The target is a tail assembly chaperone from Pseudomonas mendocina: MSDLAASQPVTVGSGAAARQILVYELTPVEYRKILIGTTSLAEEADAETIARYQLDQVLLGEVSLSDLALFVRLPVSELEMLPPTQLRKLLAKAKELNPDFFAALVRLATHQSEP

The starting design is a 66-residue minibinder: HPNETERERKKREKREAMREYKRTRVRLQALLRAGPAAGNEEEIARLRRLSAEQGARVYNMALALQ

Predicted starting complex, target first:
Amino acid sequence: MSDLAASQPVTVGSGAAARQILVYELTPVEYRKILIGTTSLAEEADAETIARYQLDQVLLGEVSLSDLALFVRLPVSELEMLPPTQLRKLLAKAKELNPDFFAALVRLATHQSEP
Amino acid sequence: HPNETERERKKREKREAMREYKRTRVRLQALLRAGPAAGNEEEIARLRRLSAEQGARVYNMALALQ
């Protein structure tokens, strides 16, 4: 922990397989990276890209696995090994620690769909 | 579209289906992010079903183009 961001542990798994993953309050640079990176699915997307998008939407809905990786400071490859219930547990903690970011996501989504 | 090849037609049809799917996803996401607002549950359920139908369609269309 070499920065000023707050973090809290979340236990994932159970019994002997239990592990703690730290979930962080994001910095403004990280906020902007996620907001800029939330582009819609390209019309030219191939089947693999569509499938990855759909899996992220099923698992998390609100953010991609790449976004979640910033909240936990772990590579996406490690998150891909976790069951959906555990990923949602991490997301819930991320929302608790970053309420302004998730409020900003709601405002952005409302603005883009405004009639 | 005279002179359009079958592959070009399939690509155009897939782009159109992708636009429909994306519109559904944007609307569904906005409702989900708004939280437990009164009166949204029925529309969310409808959009989830529509999104699943449209998603399967665009995935299969993309697969057929490979």
């Amino acid at each position: 922990m070499s920065d000023l961001a707050a973090s809290q542990p979340v236990t994932v798994g159970s019994g002997a397989a239990a592990r703690q993953i730290l979930v962080y309050e994001l910095t403004p640079v990280e906020y902007r990276k996620i907001l800029i990176g939330t582009t819609s699915l390209a019309e030219e997307a191939d089947a693999e890209t569509i499938a990855r998008y759909q899996l992220d939407q099923v698992l998390l809905g609100e953010v991609s696995l790449s976004d979640l990786a910033l909240f936990v400071r772990l590579p996406v490859s490690e998150l891909e090994m976790l069951p959906p219930t555990q990923l949602r547990k991490l997301l819930a903690k991320a929302k608790e620690l970053n309420p302004d970011f998730f409020a900003a996501l709601v405002r952005l989504a409302t603005h883009q769909s405004e009639p | 579209h005279p002179n359009e090849t079958e592959r070009e037609r399939k690509k155009r049809e897939k782009r159109e289906a992708m636009r429909e799917y994306k519109r559904t996803r944007v609307r569904l996401q906005a409702l989900l992010r708004a939280g437990p607002a009164a009166g949204n549950e029925e529309e969310i359920a409808r959009l989830r079903r529509l999104s699943a139908e449209q998603g399967a369609r665009v995935y299969n269309m993309a697969l057929a183009l490979q």

The binder lays two helices against the target, reaching from an acidic loop around Leu41 and Glu43, along the helix bearing Ile50, Tyr53, Gln54 and Gln57, to Glu62, Leu105 and Val106. Every structure here, and every gain, loss or tie, is computed rather than measured.

What does Y21R/R25L do? Binder Tyr21 rests against target Leu41 and Tyr53 and hydrogen-bonds to Gln54, while binder Arg25 meets target Tyr53 and Gln57. The candidate is predicted to bind much worse, and cannot be placed reliably. Losing the aromatic ring may matter, but the two replacements cannot be separated.

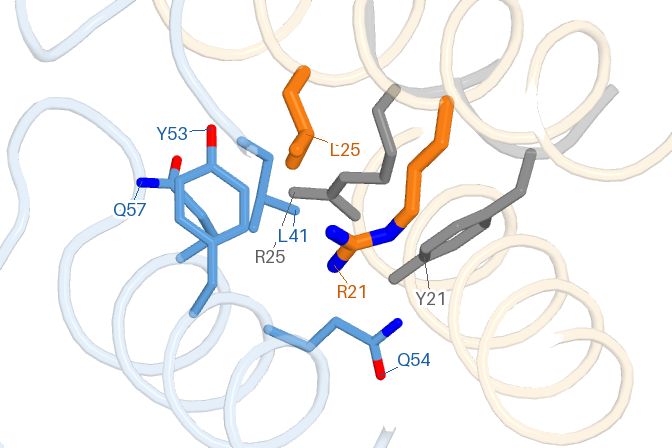
Y21R/R25L near target Leu41, Tyr53, Gln54 and Gln57, with old side chains gray, new ones orange and target residues blue. Dashes in these pictures mark polar contacts in a single prediction; the discussion ignores those that don't recur across predictions.

How does K14V/M18V fare? Binder Lys14 hydrogen-bonds to the backbone of target Glu43 and Ala45, and binder Met18 touches target Leu41, Glu43 and Ile50. Predicted affinity is far lower, with no dependable binding mode. Valine may lack the reach, and its branching suits helices poorly.

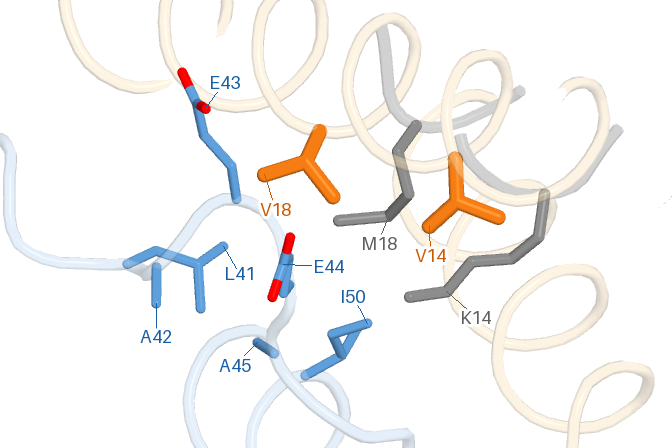
K14V/M18V beside target Leu41, Glu43, Ala45 and Ile50.

And K14L/R25S, which removes the binder's lysine from the target's acidic loop and its arginine from target Tyr53 and Gln57? Predicted affinity is about unchanged. Binder Leu14 finds no lasting contact, while Ser25 still touches target Tyr53. Either both long side chains are dispensable, or a loss and a gain cancel.

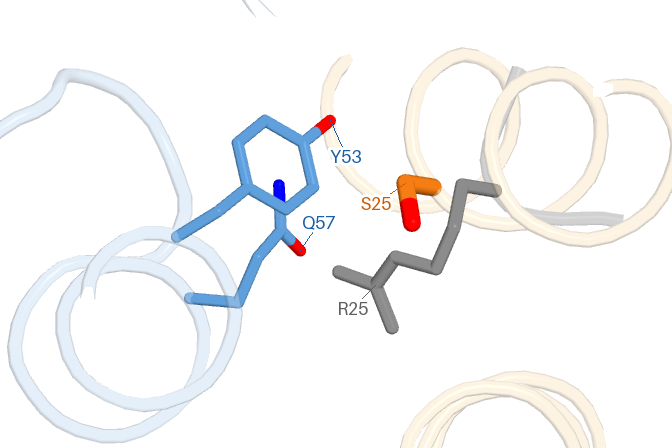
R25S beside target Tyr53 and Gln57.

What follows from R33I? Binder Arg33 lies against target Leu105 and Val106 and hydrogen-bonds to the backbone of Glu62 and Leu105. The candidate is predicted to bind about as well, and the starting sequence remains the working design. Isoleucine touches all three target residues, so nonpolar contact may offset the lost bonds.

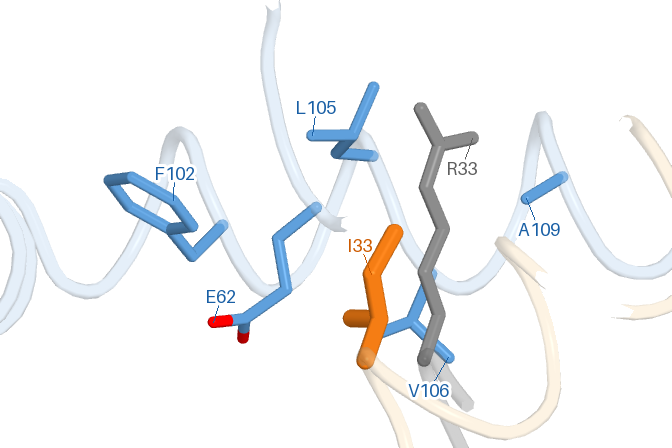
R33I among target Glu62, Phe102, Leu105, Val106 and Ala109.

Does Q29T change anything, given that binder Gln29 hydrogen-bonds to the backbone of target Gly61? Predicted affinity holds level. Threonine makes no persistent contact, suggesting that the bond contributes little.

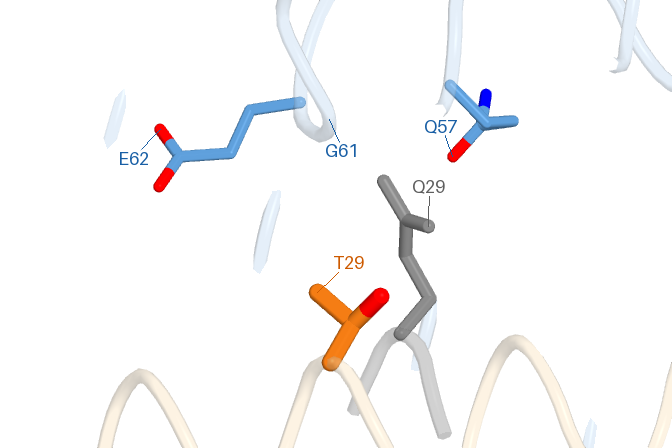
Q29T near target Gln57, Gly61 and Glu62.

What about R15L/R33E? Binder Arg15 only grazes target Glu43, while Arg33 contacts target Glu62, Leu105 and Val106. This candidate is predicted to bind worse. Binder Leu15 settles against target Glu43, but Glu33 brings a negative charge close to target Glu62. Repulsion is a plausible cause, though neither replacement is tested alone.

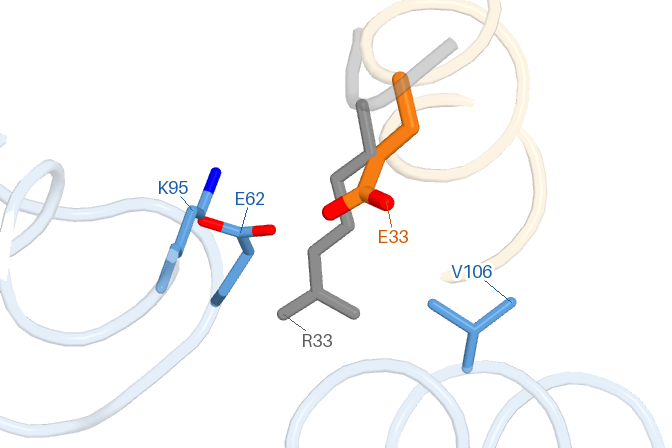
R33E near target Glu62, Lys95 and Val106, with the old binder overlaid on the new pose.

How does R33K compare, putting a different positive group where arginine bonds to the target backbone? Predicted affinity stays much the same. Lysine retains only the contact with target Val106, again suggesting that arginine's bonds add little.

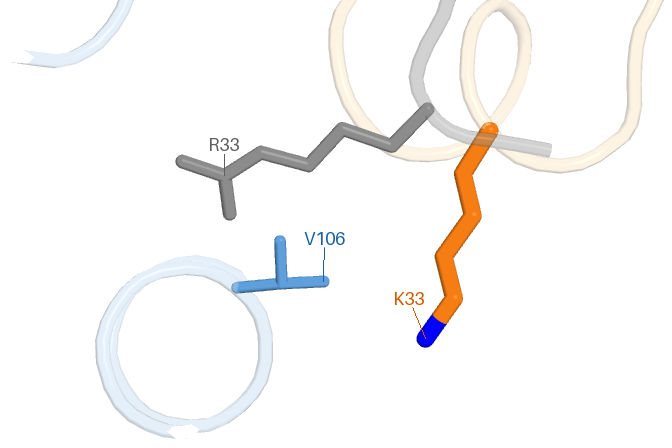
R33K beside target Val106, with the old binder overlaid on the new pose.

Where does K22V/Y59W lead? Binder Lys22 touches target Leu41 and bonds to its backbone, and binder Tyr59 covers target Ala47. The candidate is predicted to bind far worse, and its placement is uncertain. Valine cannot supply that side-chain bond, and tryptophan may crowd the target helix; either could be responsible.

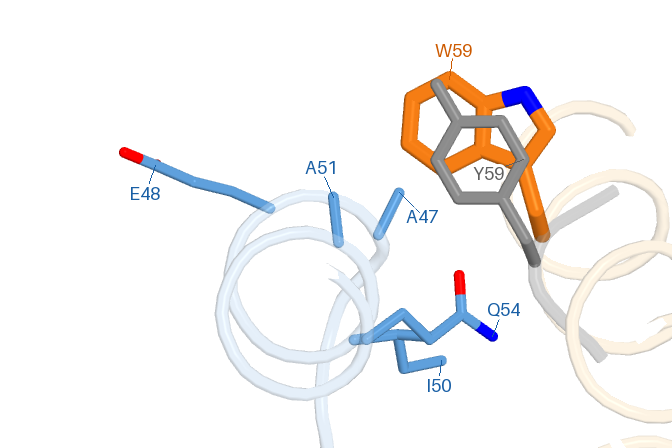
Y59W near target Ala47, Ile50, Ala51 and Gln54, with the variant overlaid on the earlier pose.

What happens with R25S/V26A? Binder Arg25 touches target Tyr53 and hydrogen-bonds to Gln57, while binder Val26 brushes target Ser113. Predicted affinity is higher, and this becomes the working design. Serine keeps both of arginine's partners, alanine has no stable contact, and binder Leu32 now meets target Gly61, although two bonds to target Gln54 disappear. Smaller side chains may let the helix settle closer, but the credit belongs to the pair.

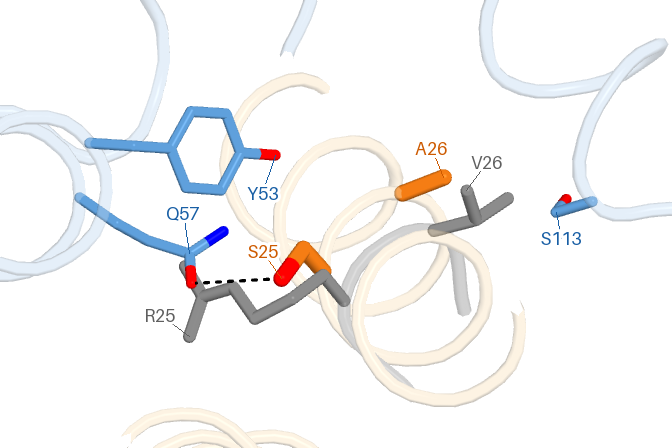
R25S/V26A near target Tyr53, Gln57 and Ser113.

What does K14Y/Q29H bring? Binder Lys14 bonds to the target's acidic loop, and binder Gln29 now bonds to the backbone of target Gly61 and Glu62. Predicted affinity falls steeply, and no trustworthy complex emerges. Since both positions have tolerated other replacements, a ring may fit poorly at one of them.

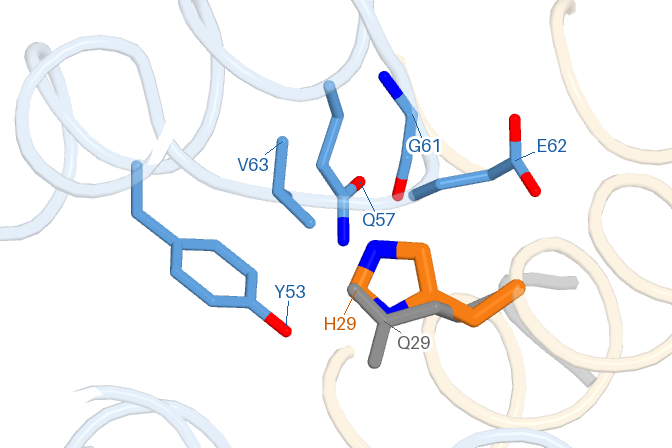
Q29H near target Tyr53, Gln57, Gly61 and Glu62.

And Q29R/G55S? Binder Gln29 holds those same backbone bonds, while binder Gly55 scarcely reaches target Ile50 and Gln54. The candidate is predicted to bind better, and both replacements join the working design. Binder Arg29 touches target Thr39 and hydrogen-bonds to Tyr53. Binder Ser55 rests against target Gln54, and binder Tyr21 regains its bond to that glutamine. Longer reach and a filled gap could both contribute.

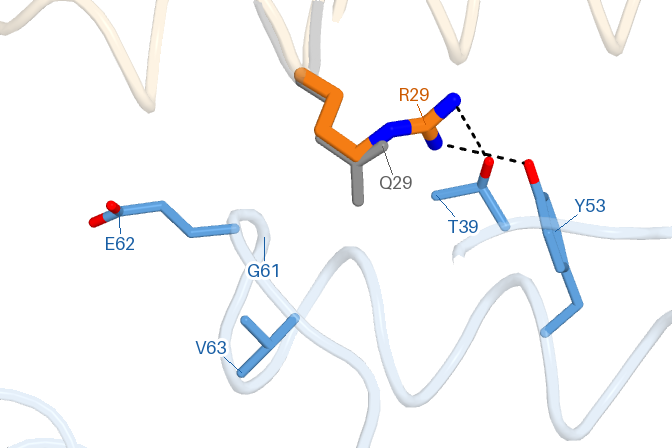
Q29R near target Thr39, Tyr53, Gly61 and Glu62.

How does S25H/S55G turn out? Binder Ser25 contacts target Tyr53 and Gln57, and binder Ser55 touches target Gln54. Predicted affinity is much lower. Histidine bonds to both of its target neighbors, but glycine makes almost no contact, and binder Tyr21, Arg29 and Ser51 each lose a hydrogen bond. Extra bonds at one position may not repay disruption around it.

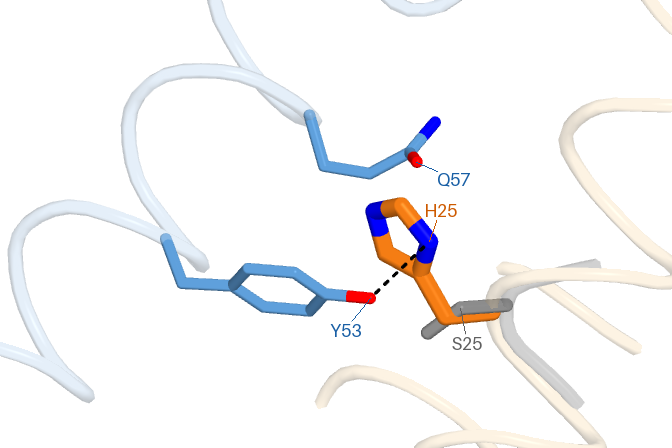
S25H beside target Tyr53 and Gln57.

What is the effect of K14E/Y21Q? Binder Lys14 bonds to the acidic loop, and binder Tyr21 contacts target Leu41, Tyr53 and Gln54. The candidate is predicted to bind much worse, with no credible arrangement on the target. The loop could repel glutamate, and glutamine lacks tyrosine's broad nonpolar face.

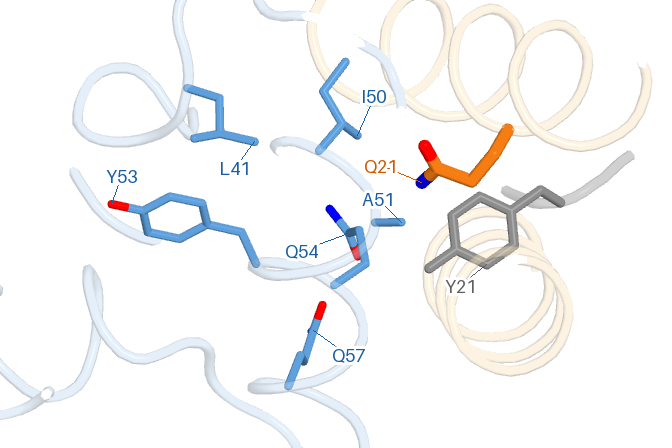
Y21Q near target Leu41, Tyr53, Gln54 and Gln57.

What does R33I do in the present working design, where binder Arg33 touches target Glu62, Leu105 and Val106 and bonds to the Glu62 backbone? Predicted affinity is far higher, and the replacement is kept. Binder Ile33 retains those neighbors, adds target Phe102, and bonds through its own backbone to target Lys95. Binder Arg23 gains target Ser113, and binder Ala26 gains target Ala109 and Gln112. The same replacement was neutral earlier, so the intervening changes probably allow isoleucine to seat against this nonpolar patch.

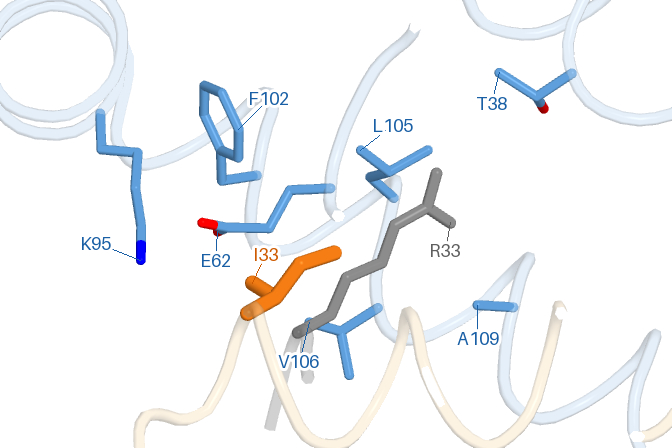
R33I among target Glu62, Lys95, Phe102, Leu105 and Val106.

What comes of I33R/S55G, which replaces the binder's isoleucine at that patch and its serine at target Gln54? The candidate is predicted to bind far worse. Arginine misses target Phe102 and Lys95, and binder Tyr21 again loses its bond to target Gln54. Undoing the isoleucine's gain probably explains much of the drop, leaving glycine's share uncertain.

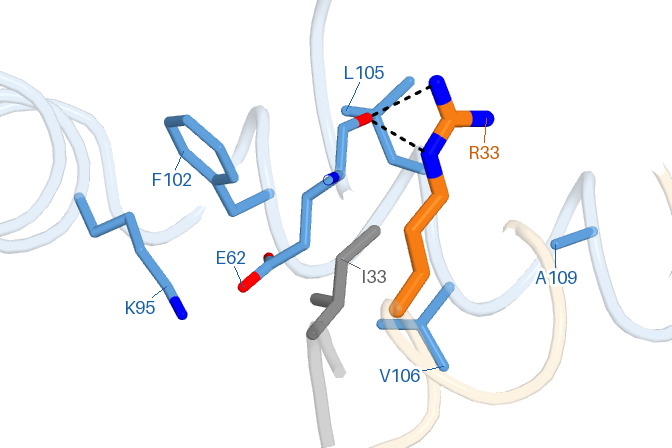
I33R among target Glu62, Lys95, Phe102, Leu105 and Val106.

And Y21R/I33L? Binder Tyr21 lies against target Leu41 and Tyr53, and binder Ile33 against target Phe102, Leu105 and Val106. Predicted affinity drops sharply. Arginine only skims the target, leucine misses Phe102 and Lys95, and binder Arg19 loses its salt bridge to target Glu43. Both ends of the interface appear to suffer, so leucine alone cannot be judged.

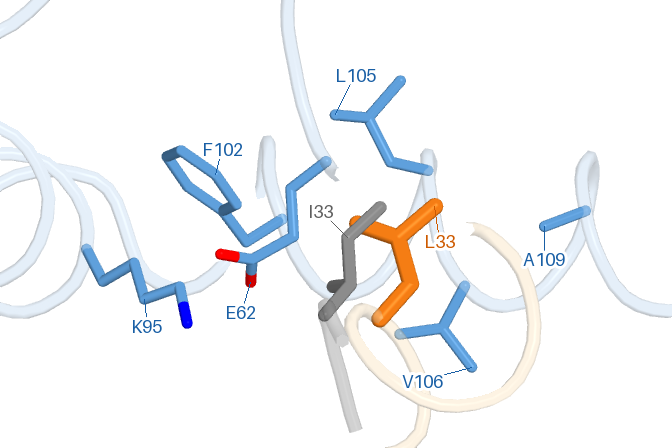
I33L among target Glu62, Lys95, Phe102, Leu105 and Val106.

The best design overall carries R25S/V26A/Q29R/R33I/G55S. It is predicted to bind far better than the start, with a confidently modelled interface: HPNETERERKKREKREAMREYKRTSARLRALLIAGPAAGNEEEIARLRRLSAEQSARVYNMALALQ

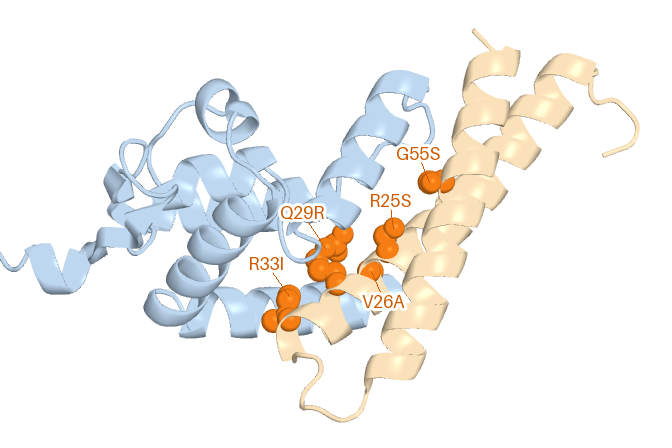
The final complex, with the target pale blue, the binder pale orange and side chains that differ from the start as orange spheres.

For this target, the predictions favor a long binder helix with nonpolar anchors at both ends of the site. At one end, Met18 and Tyr21 cover target Leu41, Ile50 and Tyr53, while Lys14, Arg19 and Lys22 offer positive groups to the target's acidic loop. At the other, Ile33 meets target Phe102, Leu105 and Val106, the only gain traced to a single replacement, and one that depends on the surrounding sequence.

Between the anchors, the models prefer small residues at binder positions 25 and 26, with Arg29 reaching target Tyr53 and Gln112. On the second helix, they favor Ser55 against target Gln54 and retain Tyr59 over target Ala47 and Ala51. They discourage negative charge near target Glu43 or Glu62, replacing binder Tyr21, shortening binder Met18 or Lys22 to valine, and returning binder position 55 to glycine, though each of these warnings comes from paired replacements.